The target was phosphoribosyl-AMP cyclohydrolase.

Target sequence: MKINFRNEINGVKVITAIAQDAKTNQILMLANMNKEALIKTIETGKAHYWSTSRNKLWLKGESSGHIQEVEEILVDCDMDAVILKISQTGAACHEGYLSCFYRKLNTNEVDIENLKDEDLEVILERLVNPKDVY

Starting binder: DIAYIYERRAQLPNMSPEQQTITLARLEIEALLLLMEANNPKYAGNYTEEEREEIIRLRRRLRREYRARYAARYGPEAAADLDDDYDQ

In silico complex, binder last:
Amino acid sequence: MKINFRNEINGVKVITAIAQDAKTNQILMLANMNKEALIKTIETGKAHYWSTSRNKLWLKGESSGHIQEVEEILVDCDMDAVILKISQTGAACHEGYLSCFYRKLNTNEVDIENLKDEDLEVILERLVNPKDVY
Amino acid sequence: DIAYIYERRAQLPNMSPEQQTITLARLEIEALLLLMEANNPKYAGNYTEEEREEIIRLRRRLRREYRARYAARYGPEAAADLDDDYDQ
Repeated sequence: MKINFRNEINGVKVITAIAQDAKTNQILMLANMNKEALIKTIETGKAHYWSTSRNKLWLKGESSGHIQEVEEILVDCDMDAVILKISQTGAACHEGYLSCFYRKLNTNEVDIENLKDEDLEVILERLVNPKDVY
Repeated sequence: DIAYIYERRAQLPNMSPEQQTITLARLEIEALLLLMEANNPKYAGNYTEEEREEIIRLRRRLRREYRARYAARYGPEAAADLDDDYDQ
């Protein structure tokens, strides 16, 4: 039995990874991992991801210092997704929010092909100014 | 500190191939932490520009050595997913 990197994006096989705060269970971000990202995450205890848009391995927080220390890795029943239970330094989101999921979609009469500003409500407080970090 | 990284790197020939891969990955992180310290205004005065450049070169060397062992263990196709100049 092995991890099933079944999704292929730009020639790279990946799994879905969800980063979740180990203490609060807040979902912080979703990203892709190729095999090296997962292996390096296991080896170092620090979350590594694969950027499908830039075709690059990245150590989360490498530039900002906002490192994700991995306490536990949960694997889904199909072996093609993981949850990383992490301790987050600083903000997970490059916009300075603790979570990348800082906007709530208002589903009442929404047109998903033409989203308006009022369709998205910011529901978290900004922890850091991106200019002070990035 | 950087001396620790050099000392552990010198011990690599005494380790199994698996231990070498793990050690190199962890040493790359140590080099990154040193670079973060060298770039932190509170501690930057403790580092010369030469020392900062040495840490950058050492981290790059550690990544390259890791990639070689990774390729040997998992095959060149997996290593082709890597970028030597990786950044966010």

Every structure and binding effect here, however plausible, is a computed prediction rather than a measurement.

What Y70N/D81L/Q88K did in the first trial, basically, was reduce predicted binding. Binder Y70 had rested against target E36 and I39 and hydrogen-bonded to the E36 backbone, while binder Q88 had touched target W58 and binder D81 had only grazed the surface. The variant could not be placed reliably. Losing the aromatic ring was one possible cause, and the starting design remained the running best.

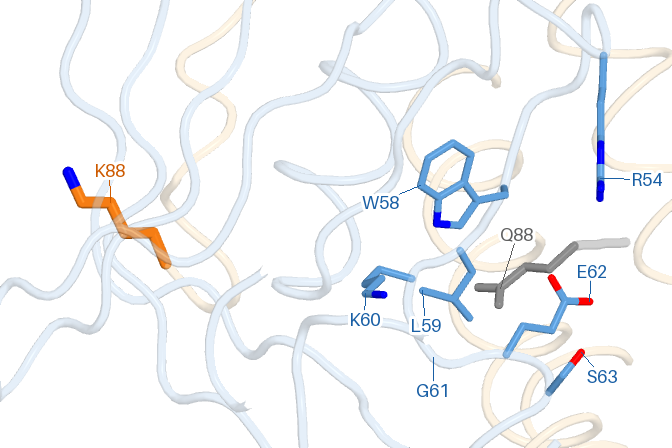
Q88K overlaid on the earlier pose near target W58 and L59, with the old side chain gray, the new one orange and target residues blue. Throughout, dashed lines are the polar contacts of just the one model drawn; the description keeps to bonds found in a majority of the models.

Bottom line on I29V/M36Q/R67Y: greatly improved predicted binding. The smaller binder V29 kept target T44 and K46 but let go of L59. Binder Q36 hydrogen-bonded to the backbone of target S63, a job that suits an amide, and binder Y67 bonded to target E36, where arginine had made no lasting contact. The pose shifted, bringing binder L33 onto target I67 and breaking the salt bridge from binder R59 to target E62. No mutation could be credited alone, and all three were carried forward.

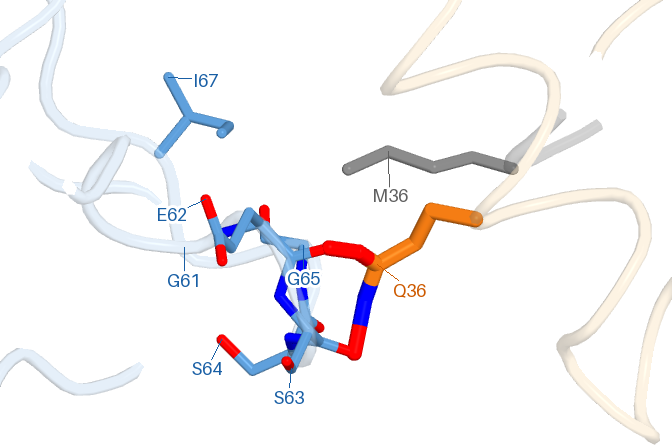
M36Q beside target E62, S63, S64 and G65.

The modelled grip of the L32I variant on the target loosened sharply. Binder L32 had leaned on target L59, and with isoleucine no dependable pose emerged. The two side chains are the same size, so shape probably mattered: isoleucine branches closer to the backbone.

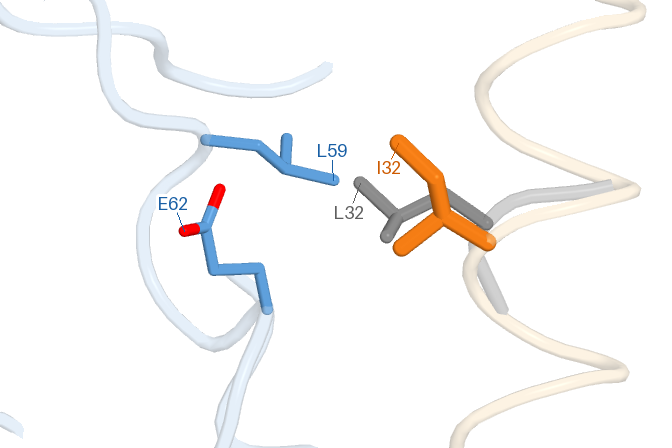
L32I overlaid on the earlier pose, with target L59 and E62.

Versus the running best, V29S/L34M/Q36M was predicted to bind far worse, and its placement was uncertain. Serine offered less nonpolar surface for target T44 and K46, and methionine lacked the amide that had bonded to target S63. Binder L34 had no regular partner, making the other two mutations the likelier culprits.

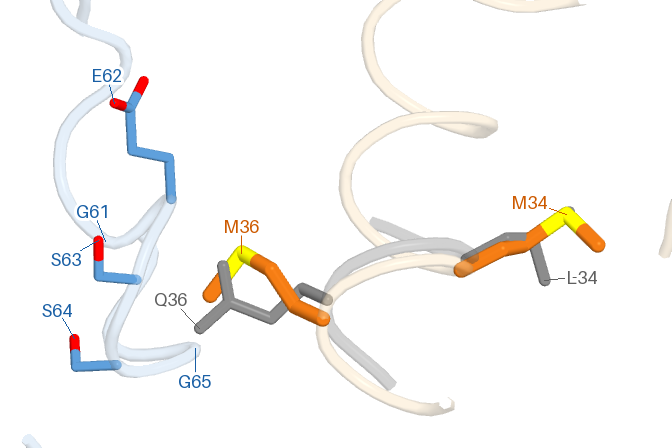
Q36M and L34M on the earlier pose, with target G61 through G65.

Per the model, R26N probably impaired recognition of the target severely. Binder R26 had hydrogen-bonded to the backbone of target E43 and lain against T44. The variant found no convincing pose, perhaps because the shorter asparagine could not hold those contacts in this particular background.

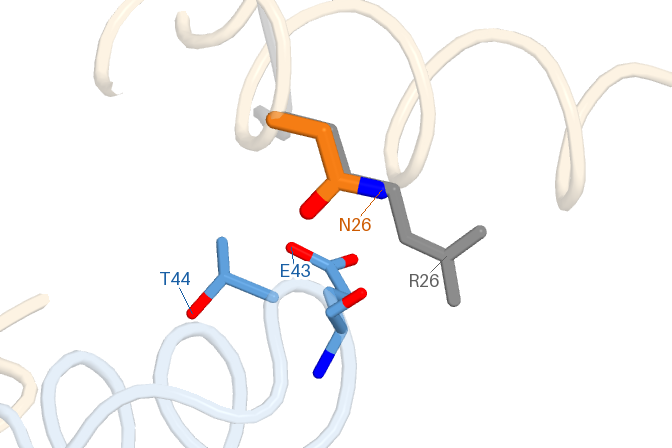
R26N on the earlier pose, beside target E43 and T44.

What A25E/R26V/Y70A did was cut predicted binding heavily, leaving no clear pose. Binder A25 had sat against target E43, so glutamate there risked crowding and charge repulsion. Valine could not supply the side-chain hydrogen bond of binder R26, and Y70A removed the ring covering target E36 and I39. Any of these could have contributed.

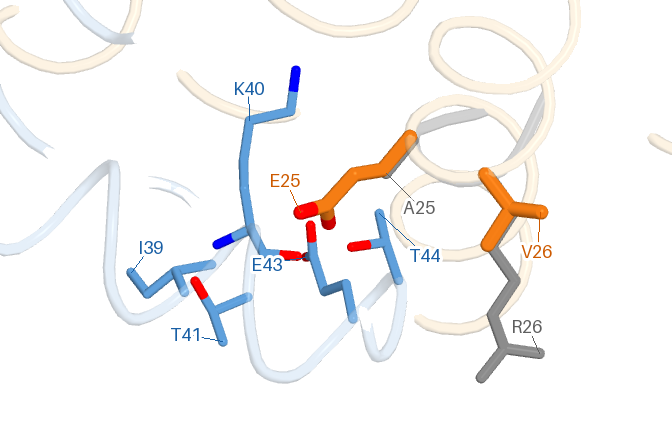
A25E and R26V on the earlier pose, near target K40, E43 and T44.

Bottom line on T21S: predicted binding essentially unaffected. Either side chain only brushed target E43, suggesting that threonine's methyl group mattered little. Binder I22 picked up contact with target E43 while binder Q36 stopped packing against target S63. The mutation was not kept.

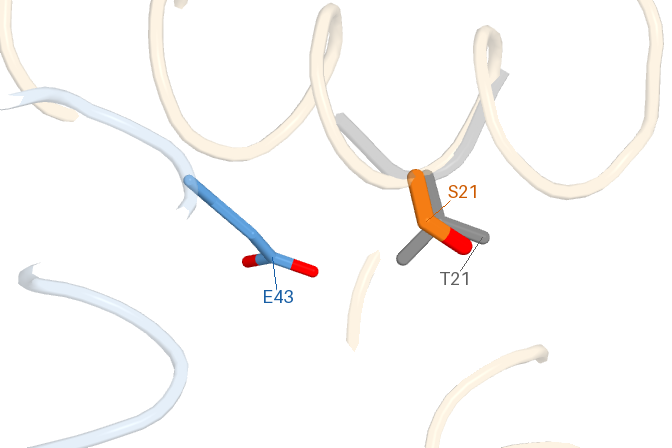
T21S next to target E43.

The computed grip of the Y66K variant loosened a great deal. Binder Y66, on helix 3, had lain across target K40 and E43 and hydrogen-bonded to the latter. Lysine might have seemed a natural partner for that glutamate, but the binder adopted a different pose, with its K66 bonded to the backbone of target S63. The tyrosine apparently helped set the orientation.

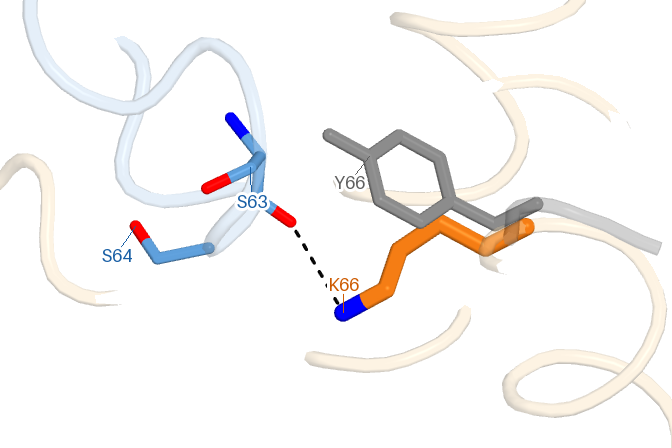
Y66K near target S63 and S64, with the old binder laid onto the new pose.

Versus the running best, E28S bound far worse in the prediction. Binder E28 had formed a salt bridge with target K40, and serine had neither the charge nor the length to replace it. No reliable pose remained, suggesting that this pair was an anchor.

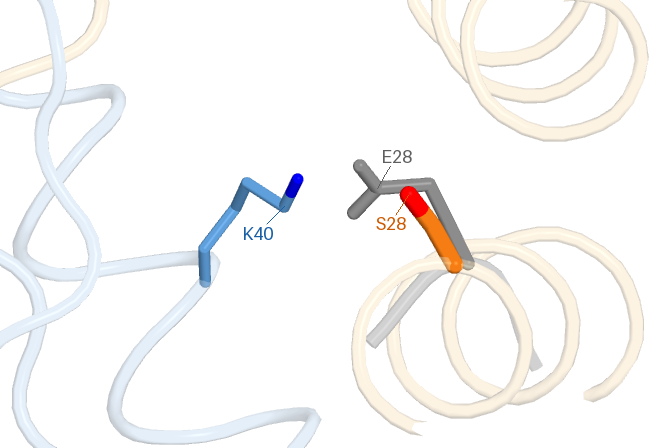
E28S on the earlier pose, with target K40.

Per the model, A25Q probably did serious harm to recognition. The methyl of binder A25 had nestled against target E43, and the glutamine variant had no well-defined position. Since glutamine is neutral, bulk seemed a better explanation than charge.

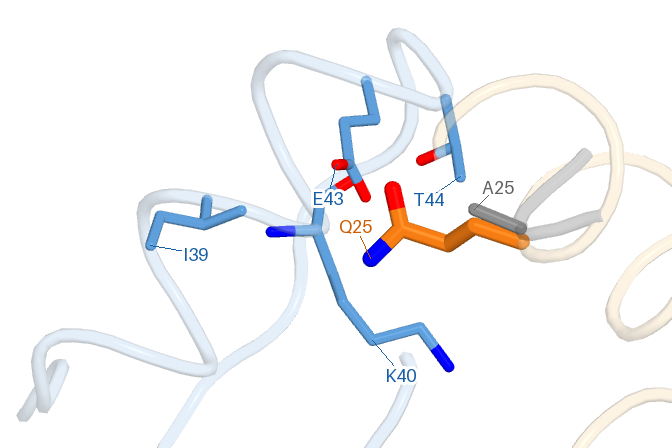
A25Q on the earlier pose, among target I39, K40, E43 and T44.

What R26N/Y67R/Y70F did, basically, was boost predicted binding. Binder N26 kept the hydrogen bond to the target E43 backbone and the contact with T44. The restored binder R67 now formed a salt bridge with target E36, and binder F70 covered target K35 as well as E36 and I39. R26N alone had been very damaging, so its effect evidently depended on one or both accompanying mutations. This variant became the running best.

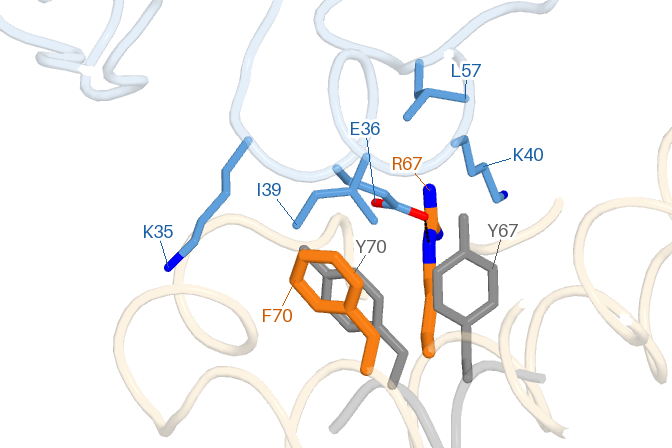
Y70F and Y67R around target K35, E36 and I39.

Bottom line on Y66W: much poorer predicted binding, with no trustworthy pose. Binder Y66 had been touching target E36, K40 and E43. Tryptophan was still aromatic, but it was bulkier and lacked the hydroxyl for bonding to target E43, so a ring alone did not seem sufficient.

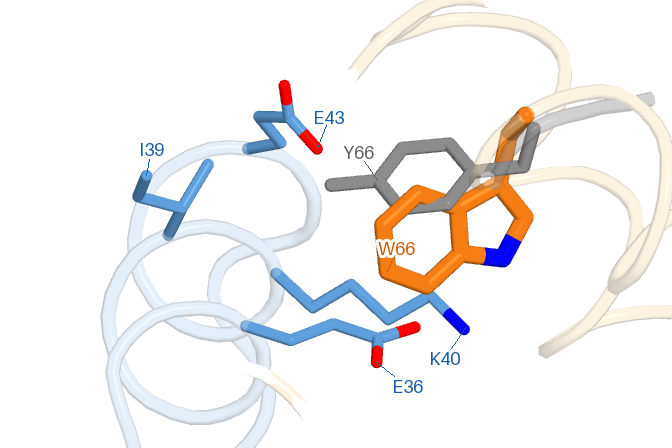
Y66W on the earlier pose, with target E36, K40 and E43.

The predicted grip of the T21D/N26R/F70Y variant loosened drastically, and its pose became uncertain. Binder D21 may have been repelled by nearby target E43. Binder R26 and Y70 had both served in earlier designs, so neither was inherently unsuitable, and the contacts did not settle the cause.

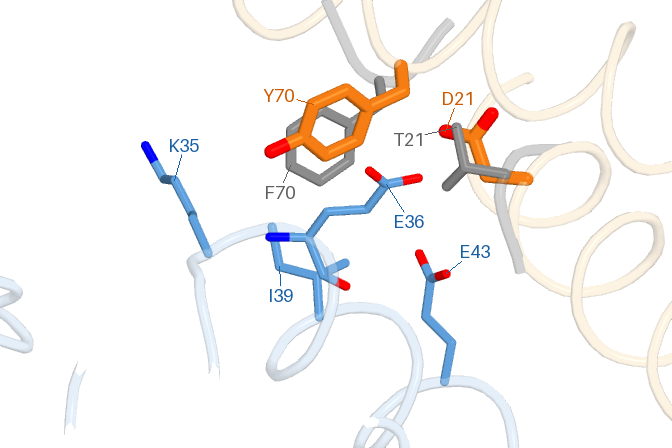
F70Y and T21D with target K35, E36, I39 and E43.

Versus the running best, E28Y/Y66R/R67K was expected to bind far worse. It removed the acid paired with target K40 and the tyrosine bonded to target E43, and shortened the base paired with target E36. No clear pose survived, in keeping with the earlier single mutations at binder positions 28 and 66.

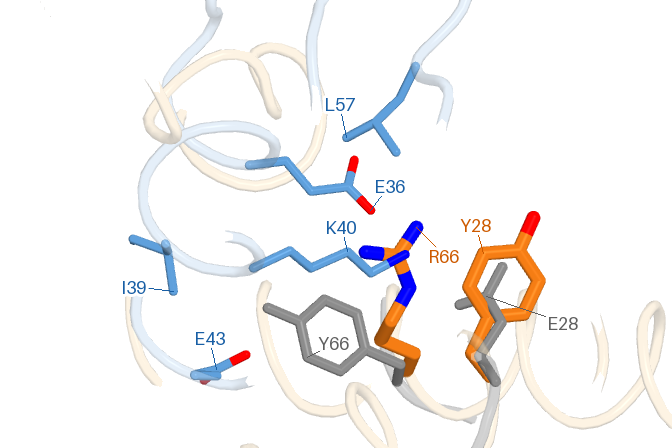
Y66R and E28Y on the earlier pose, near target E36, K40 and E43.

Per the model, A25T probably impaired recognition badly, leaving the binder without a settled position. Threonine is only modestly larger than alanine, but its branch may have crowded target E43, and it is also less comfortable in a helix.

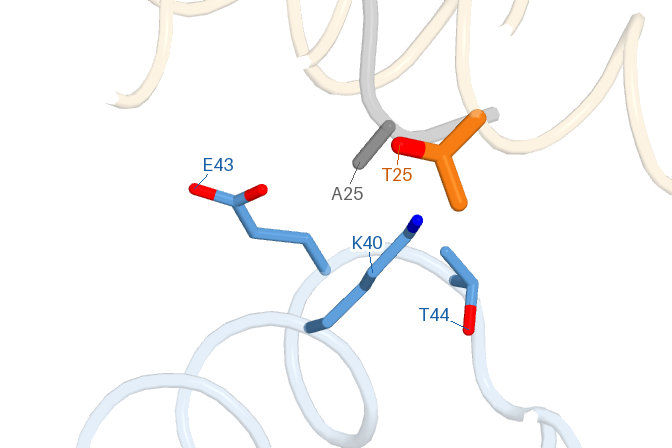
A25T beside target K40, E43 and T44.

What L82F did was strengthen predicted binding. In the running best, binder loop residue L82 had no consistent contact, whereas phenylalanine reached target E36, plausibly laying its ring against the glutamate's carbon chain. Binder Y66 gave up its own contact with that residue. Here the gain belonged to a single mutation, which was carried forward.

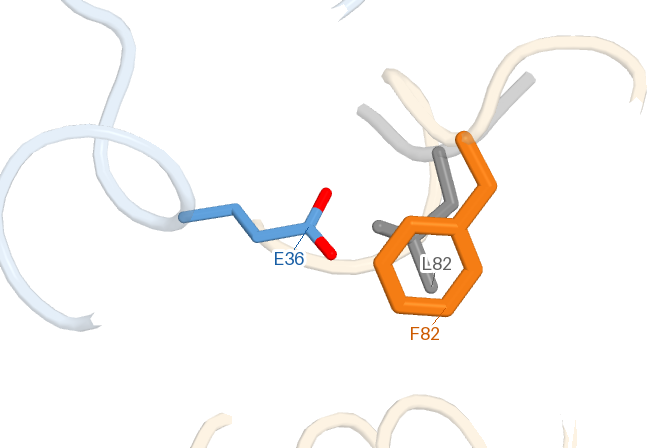
L82F next to target E36.

Bottom line on A25G/Q36M/F70L: far poorer computed binding and no dependable pose. Glycine removed the methyl touching target E43 and may have destabilized binder helix 2. Methionine replaced a polar side chain lying along the target's E62 to G65 loop, and leucine replaced the ring over target K35, E36 and I39. Their effects could not be separated.

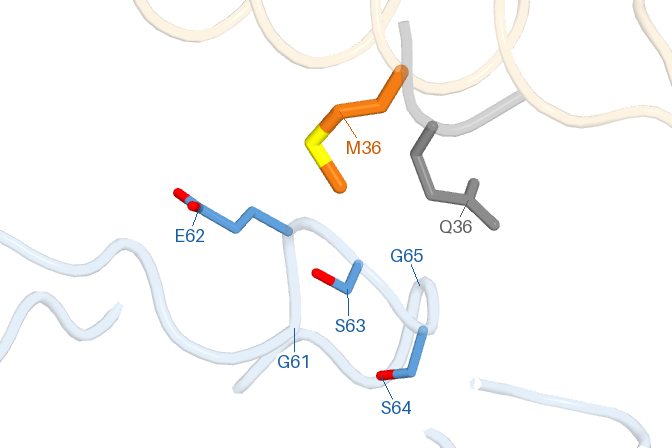
Q36M alongside target G61 through G65.

The modelled grip of the A25I/A78G/D87N variant loosened greatly, and it could not be positioned with confidence. Binder A78 had only skimmed target K35, and binder D87 had no stable partner. Isoleucine crowding target E43 was the leading suspect, given the other enlargements of binder A25.

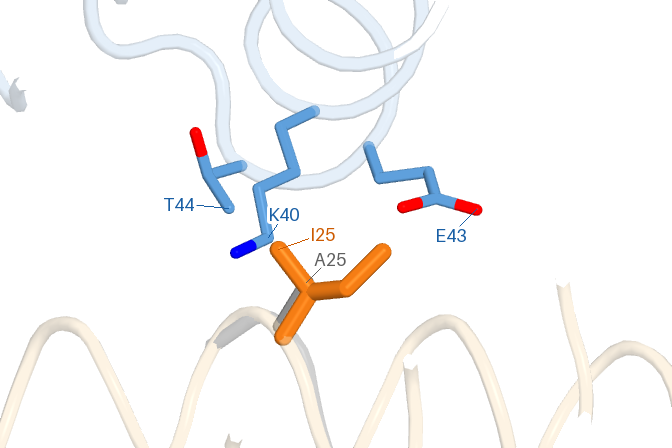
A25I on the earlier pose, with target K40, E43 and T44.

The best design overall came from the L82F trial and carried R26N/I29V/M36Q/Y70F/L82F relative to the start. It was predicted to bind far better than the starting binder, with a confidently modelled interface.

Final binder: DIAYIYERRAQLPNMSPEQQTITLANLEVEALLLLQEANNPKYAGNYTEEEREEIIRLRRRLRREYRARFAARYGPEAAADFDDDYDQ

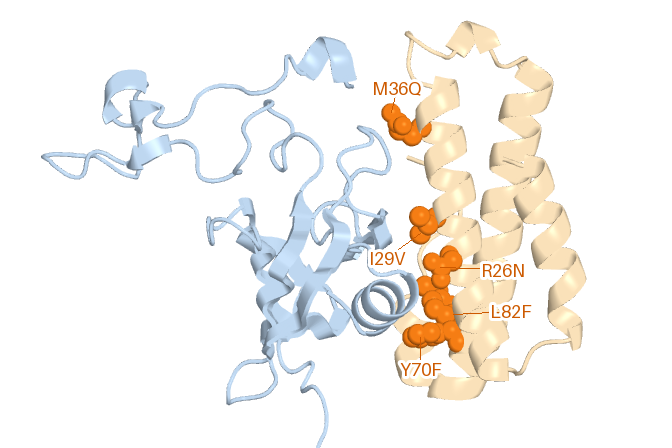
The whole final complex, with the target pale blue, the binder pale orange and side chains that differ from the start as orange spheres.

The predictions favored a binder that covered the target helix running through K35 to T44. On binder helix 2, that meant a small alanine at 25 against target E43, an acid at 28 for target K40, and leucine at 32 for target L59. The best combination also had valine at 29 against target T44, K46 and L59, and glutamine at 36 along the target's E62 to G65 loop. Binder position 26 donated a hydrogen bond to the target E43 backbone, with the choice of arginine or asparagine depending on the background.

On binder helix 3 and beyond, the predictions favored tyrosine at 66 for target K40 and E43, with binder R67, F70 and F82 surrounding target E36 with positive charge and aromatic surface. They argued against enlarging binder A25, swapping its L32 for isoleucine, removing the charge of its E28 or replacing its Y66. Every variant without a ring at binder position 70 also fared worse, although that change was never tested alone.